# Designing a minibinder against a DUF4142 domain-containing protein from Reichenbachiella

Target sequence: MKILLVIFATSMLISTPVRIDSKIVYKALSGDSMELVTTALAKLEKESESAEVRAYTGALLTKKASFVKGVADKVKAFKEGATMLEEEIEADGANIEFRFLRLAVQEKSPGILGYKDNMDEDKKMILENYSDLSASLRRQIANYAQSSEFMPSSELPK

Starting binder sequence: MSEEEAIDAILFRLLSRVFDYLTNYGGYDENGKPKIYTYEEAHEVAKKLEKEWRPFLEDFFRRYVN

Co-folded model of the target and the binder:
Amino acid sequence: MKILLVIFATSMLISTPVRIDSKIVYKALSGDSMELVTTALAKLEKESESAEVRAYTGALLTKKASFVKGVADKVKAFKEGATMLEEEIEADGANIEFRFLRLAVQEKSPGILGYKDNMDEDKKMILENYSDLSASLRRQIANYAQSSEFMPSSELPK
Amino acid sequence: MSEEEAIDAILFRLLSRVFDYLTNYGGYDENGKPKIYTYEEAHEVAKKLEKEWRPFLEDFFRRYVN
Repeated sequence: MKILLVIFATSMLISTPVRIDSKIVYKALSGDSMELVTTALAKLEKESESAEVRAYTGALLTKKASFVKGVADKVKAFKEGATMLEEEIEADGANIEFRFLRLAVQEKSPGILGYKDNMDEDKKMILENYSDLSASLRRQIANYAQSSEFMPSSELPK
Repeated sequence: MSEEEAIDAILFRLLSRVFDYLTNYGGYDENGKPKIYTYEEAHEVAKKLEKEWRPFLEDFFRRYVN
């Protein structure tokens, strides 16, 4: 019966959501621009909720905290962002991109914030799985490693 | 480190603890009724406390550090 095939094909076309361009997220995270951060956050707010959207949003909120002036505003942005990212890592501990996001957030956060406890574990997971990652994610990690003291380019496989 | 930077660091740690407590364990609203705070509600409390605590910390530095 041809009706079942048409319904299946239509369903597959409808179910292919537009993925957010991660380049915009990583450009905002690596730079020093509040505009890039707020633009990336606004684009993520328009997306359907997903693990990736929440993890990216979490990382960007911690970055936003560096630009806001009020201490209470910094606390809210940092706590909200760190919590979102931690929740997604807890739900999918095998997700290397989420662990990379946490490593980057933790390395760049001031030590007085007490948010550096996962760097060794996340680094280990990233390095052990590096060759299995997408070319896009490997490129983002390699870009980060160019200026990282904790996970420098020399430690990346190959 | 400047006095302003030191006060900001102290406030960040204190307000972070308040924020965690209100959003995880809860507190009491202005009518004395128990509640668990949302992030937005805890943020409003943190702003009030920042405004109250900053002059207190500035006075501490004036009396004991400067």

Every complex described here is a computed model, and every binding outcome is a prediction drawn from it rather than a measurement.

1. Problem: What follows from changing the binder's D to T at position 20 and H to D at position 43? Solution: The variant is predicted to bind more weakly than the starting design. On helix 1, a salt bridge to target K79 becomes a hydrogen bond. On helix 2, a histidine that hydrogen-bonds to target D73 gives way to a like charge. Either could hurt, despite a new salt bridge between binder K47 and target D73.

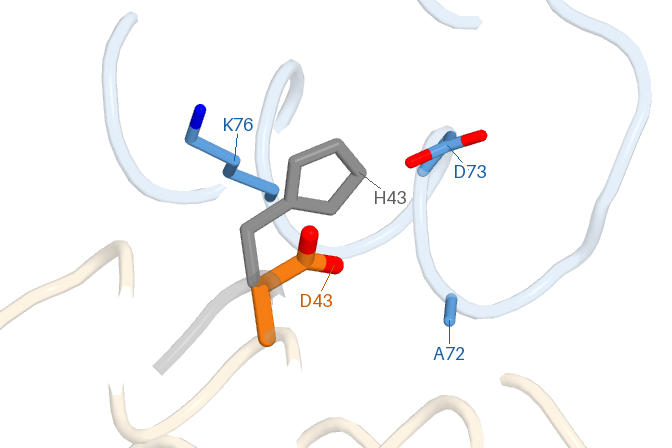
H to D at position 43, with the old side chain gray, the new one orange, and target A72, D73 and K76 blue. Each close-up shows one of several predicted models, with close polar atoms joined by dashes; only those that persist from model to model count as bonds in the text.

2. Problem: How does D to Y at position 8, on helix 1, fare? Solution: A weaker binder is expected. Aspartate rests against target V71, while tyrosine reaches both V71 and K74, so the contacts do not explain the decline.

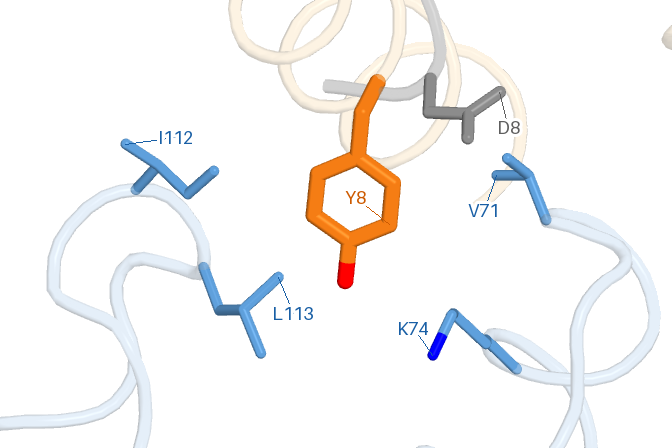
D to Y at position 8, with target V71, K74, I112 and L113.

3. Problem: What does E to I at position 50, on helix 2, do? Solution: By the model, binding is less likely. Isoleucine touches target V71 and A72 but cannot make glutamate's hydrogen bonds to their backbone. Binder L11, F12 and L15 also lose contact with V71, suggesting that those bonds help seat the binder.

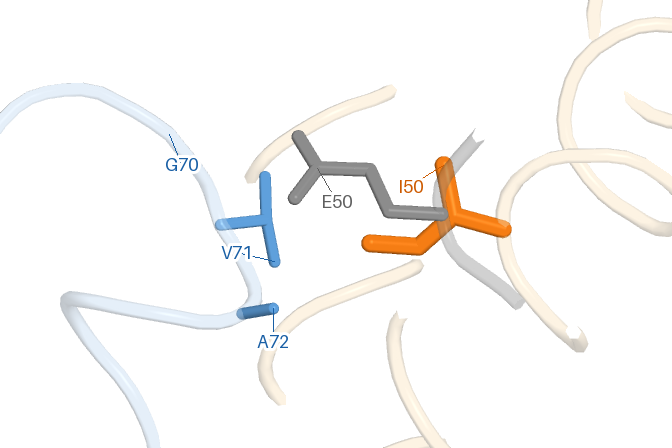
E to I at position 50, beside target G70, V71 and A72.

4. Problem: What about L to M at position 11 with L to Y at position 15? Solution: This variant is far less likely to bind, by the model. Both helix 1 leucines cover target V71, and L15 also meets target A72. The replacements may fit poorly there, but the model yields no reliable arrangement to inspect.

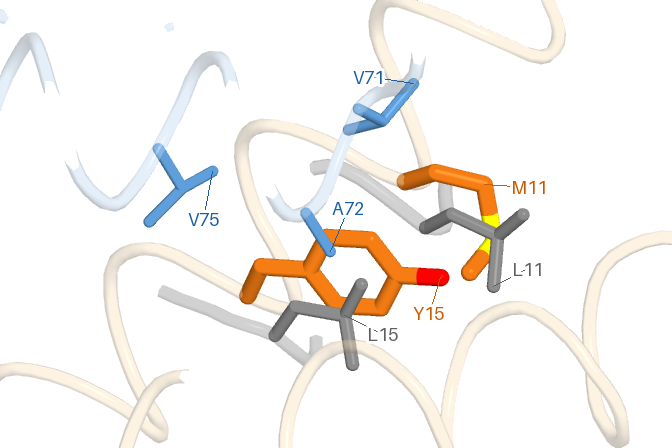
L to M at position 11 and L to Y at position 15, with target V71, A72 and V75.

5. Problem: How do L to F at position 11 and H to W at position 43 affect binding? Solution: Much weaker binding is predicted. The originals lie against target V71 and against A72, D73 and K76, respectively, whereas the variant cannot be placed with confidence. Either larger ring might crowd the interface.

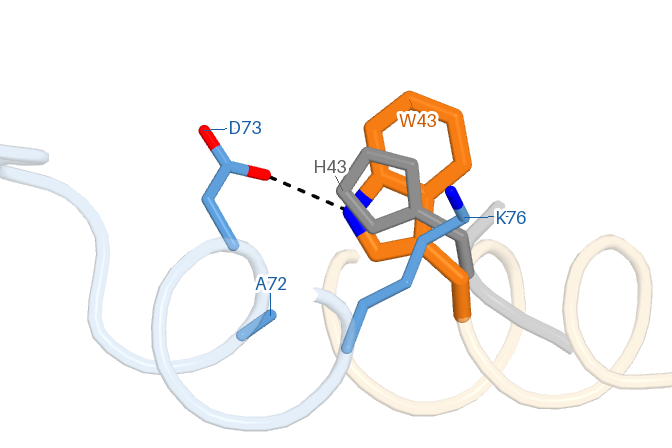
H to W at position 43, near target A72, D73 and K76.

6. Problem: What comes of R to A at position 13 with F to W at position 19, both on helix 1? Solution: The variant is predicted to bind more tightly and becomes the current lead. Alanine still touches target I112, and binder R17 takes over the hydrogen bond to its backbone. Tryptophan meets target V75, K76 and K79 as phenylalanine does, perhaps covering them more fully, though neither replacement is tested alone.

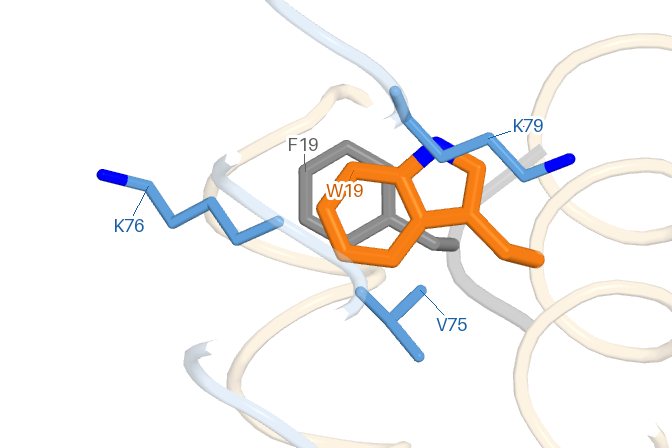
F to W at position 19, with target V75, K76 and K79.

7. Problem: How does R to Y at position 54 compare with the current lead? Solution: Predicted binding is about the same, and the replacement is not kept. This helix 2 arginine only grazes target V71 and tyrosine makes no lasting contact, so the position appears peripheral.

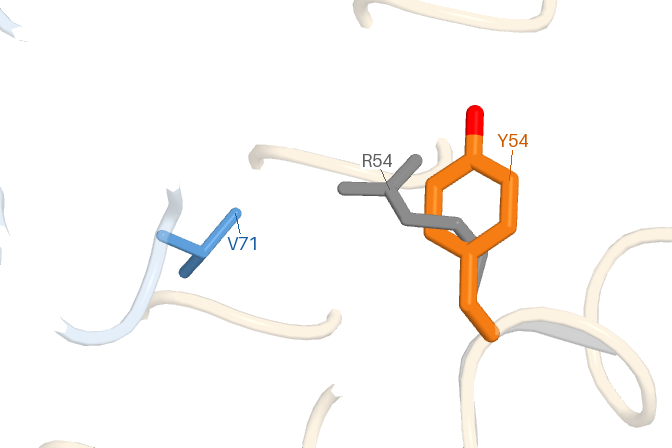
R to Y at position 54, with target V71.

8. Problem: What is the effect of D to N at position 20? Solution: The variant is expected to be a weaker binder. The salt bridge to target K79 becomes a hydrogen bond. Since asparagine is similar in size but neutral, the missing charge is the likely cause.

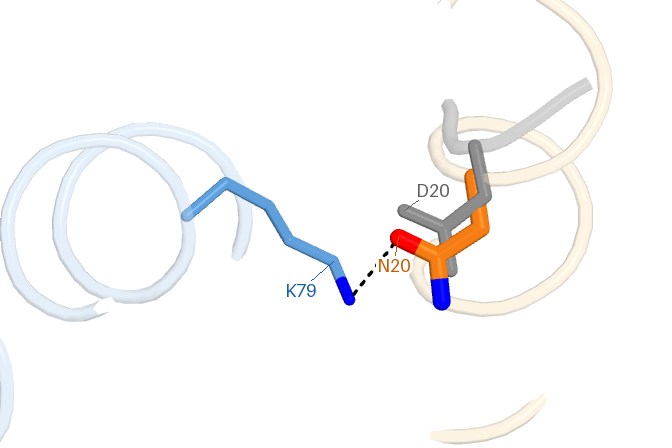
D to N at position 20, beside target K79.

9. Problem: What happens with F to M at position 12 and W to D at position 19? Solution: The model predicts much weaker binding. On helix 1, phenylalanine spans target V71, K74, V75, F78 and L113, while methionine meets P110, I112 and L113. Aspartate trades tryptophan's broad packing for a salt bridge to target K79, and binder Y39 loses contacts too. The new polar bonds probably cannot repay the lost packing.

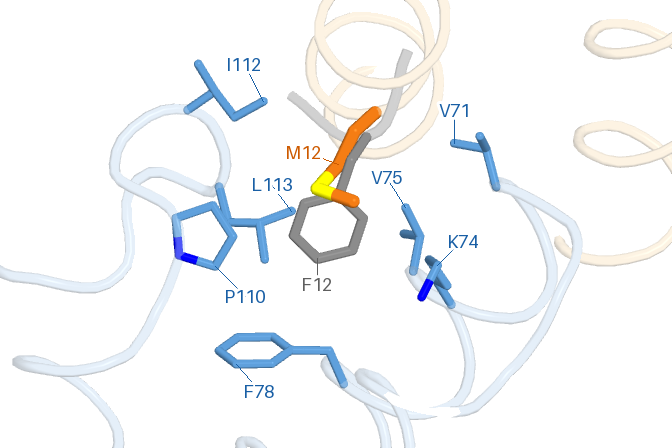
F to M at position 12, among target V71, K74, V75, F78, P110, I112 and L113.

10. Problem: How does E to R at position 3 fare alongside W to V at position 19? Solution: Binding is less likely, by the model. Neither residue at position 3 steadily touches the target. Valine keeps target K79 but misses V75 and K76, making the smaller side chain the likelier cause.

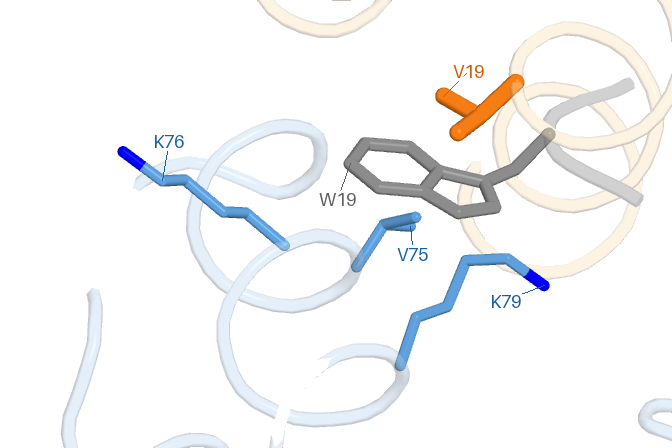
W to V at position 19, with target V75, K76 and K79.

11. Problem: What does L to H at position 11 do? Solution: The variant is predicted to bind more weakly. Histidine still meets target V71, but its polar ring may suit that hydrophobic side chain less well. Binder R17 also loses its hydrogen bond to target I112.

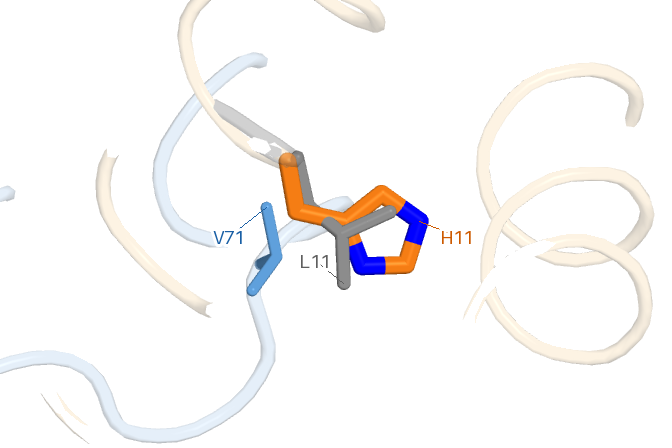
L to H at position 11, beside target V71.

12. Problem: What follows from D to Y at position 20 with Y to N at position 39? Solution: A weaker binder is expected. Position 20 gives up its salt bridge to target K79 and holds no stable contact. On helix 2, Y39 lies against target K79, E80 and T83, hydrogen-bonding to the last, whereas asparagine only brushes K79. The lost bridge alone could explain the decline.

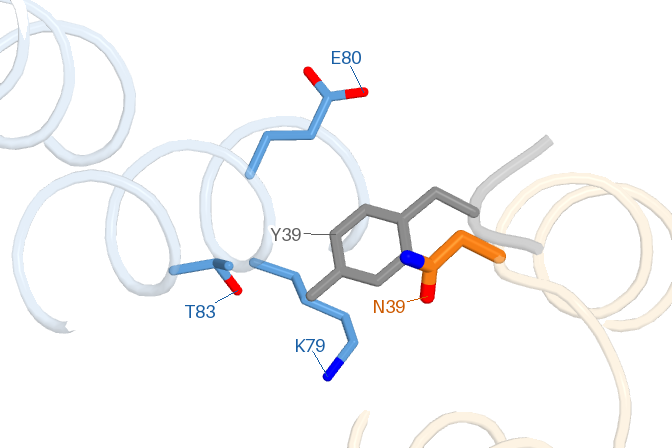
Y to N at position 39, with target K79, E80 and T83.

13. Problem: What about D to E at position 20 with E to D at position 50? Solution: By the model, this variant is less likely to bind. Glutamate preserves the bridge to target K79, but the shorter D50 loses the backbone hydrogen bonds to target V71 and A72. Position 50 seems to need reach as well as charge, though the pair does not isolate it.

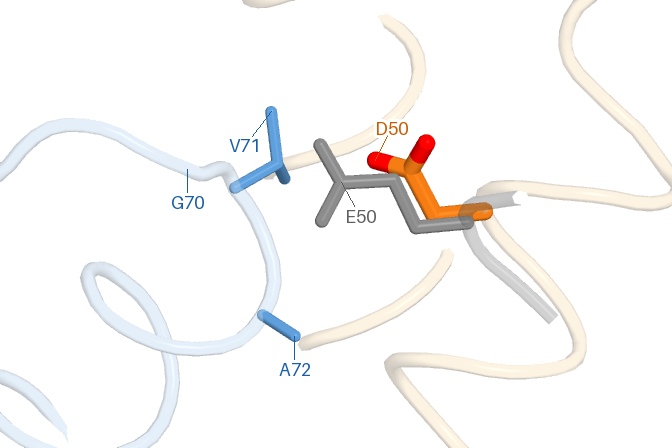
E to D at position 50, near target G70, V71 and A72.

14. Problem: How does W to G at position 19 affect binding? Solution: Weaker binding is predicted. With no side chain, glycine leaves target V75 and K76 and scarcely meets K79. Its flexibility may also destabilize helix 1.

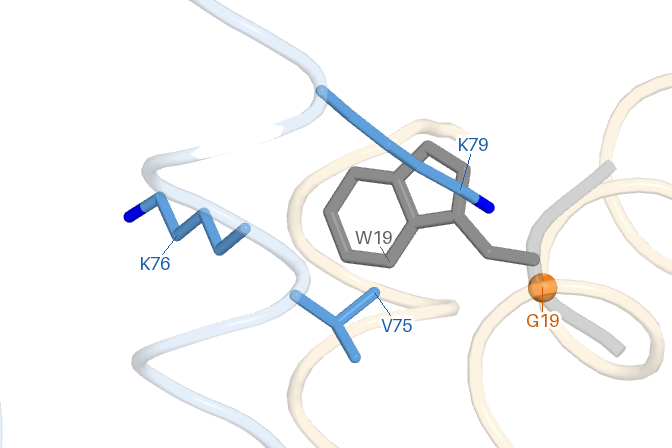
W to G at position 19, with target V75, K76 and K79.

15. Problem: What comes of F to L at position 12 with Y to L at position 39? Solution: The variant is expected to be a stronger binder and becomes the current lead. L12 keeps target V71 and L113 and adds I112, while leaving K74, V75 and F78. L39 only skims target E80 and lacks the hydrogen bond to T83. Binder L15 regains target A72 and binder S16 hydrogen-bonds to target K79, so the smaller side chains may together let helix 1 settle better.

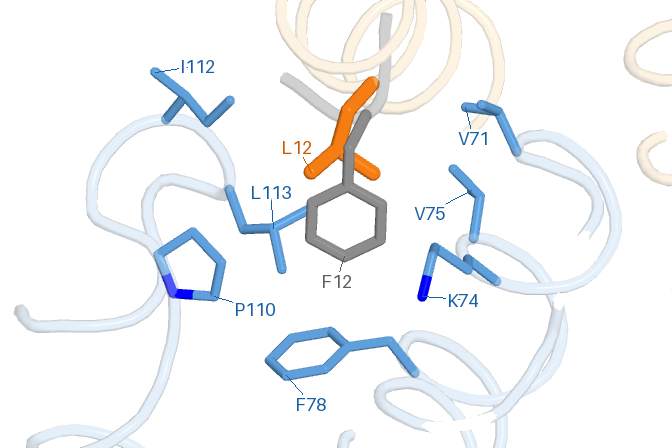
F to L at position 12, among target V71, K74, V75, F78, P110, I112 and L113.

16. Problem: What is the effect of E to K at position 50? Solution: Binding is far less likely, by the model, and no dependable complex emerges. Glutamate can accept hydrogen bonds from the backbone of target V71 and A72. Positively charged lysine cannot, which probably removes an anchor.

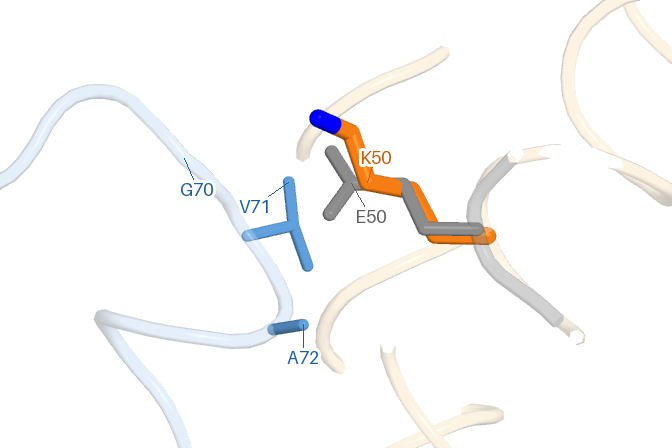
E to K at position 50, with target G70, V71 and A72.

17. Problem: How does A to Y at position 46, on helix 2, fare? Solution: The variant is predicted to bind much more weakly. Alanine sits directly against target A72, and with tyrosine the binder's placement is uncertain. There is probably no room for a ring.

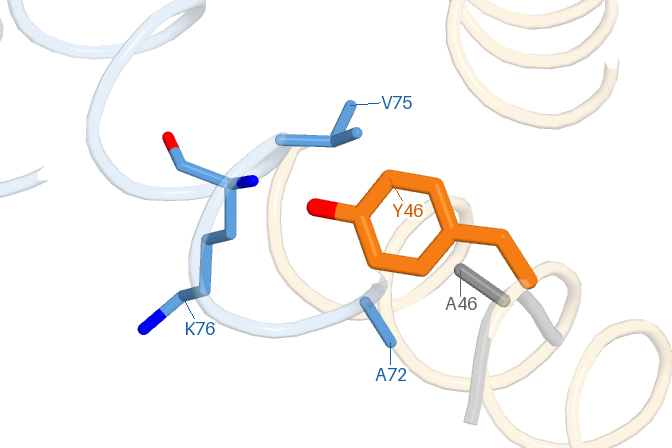
A to Y at position 46, near target A72, V75 and K76.

18. Problem: What does L to Q at position 39 do? Solution: Tighter binding is predicted, and the replacement is kept. Where leucine hardly reaches target E80, glutamine rests against it. A polar amide may suit this charged neighbor better, although no hydrogen bond appears.

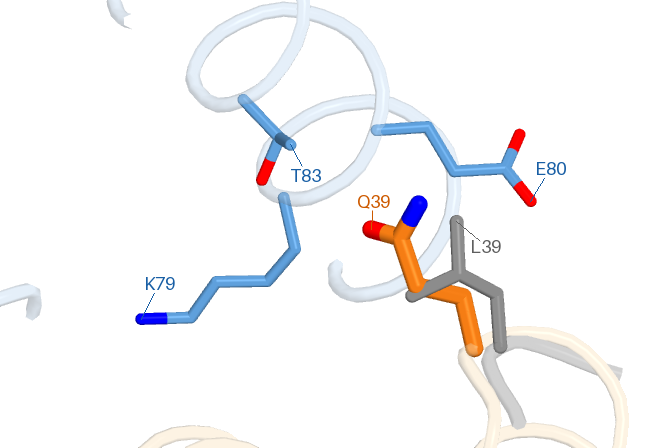
L to Q at position 39, with target K79, E80 and T83.

Variant 18 is the best overall and is predicted to bind far more tightly than the start, with a confidently modeled interface. It carries F to L at position 12, R to A at position 13, F to W at position 19 and Y to Q at position 39.

Final binder sequence: MSEEEAIDAILLALLSRVWDYLTNYGGYDENGKPKIYTQEEAHEVAKKLEKEWRPFLEDFFRRYVN

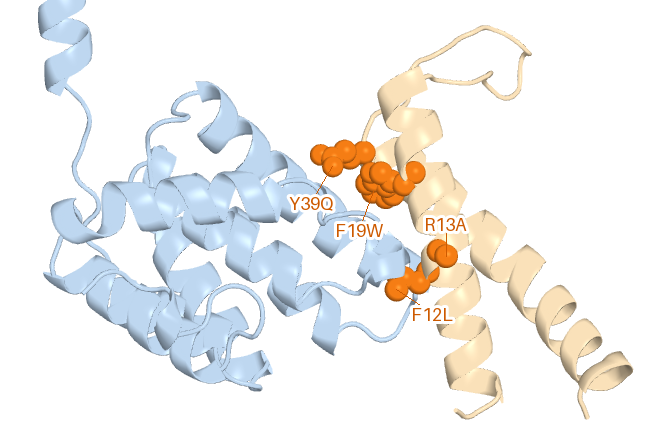
The final complex, with the target pale blue, the binder pale orange and side chains that differ from the start as orange spheres.

Against this target, the predictions favor a hydrophobic face on helix 1: leucines at positions 11, 12 and 15 around target V71, and a large aromatic, W19, across target V75, K76 and K79. They also favor two acidic anchors, with binder D20 pairing with target K79 and binder E50 reaching the backbone of target V71 and A72. Elsewhere on the binder, they support keeping D8, a small A46 against target A72, H43 hydrogen-bonded to target D73, and a polar Q39 beside target E80.

The predictions argue against shrinking position 19, neutralizing position 20, and shortening E50 or changing its charge. Bulk at position 46 and a polar ring at 11 are also disfavored, as are, on the less certain evidence of paired replacements, large rings at 11, 15 or 43 and an acid facing target D73.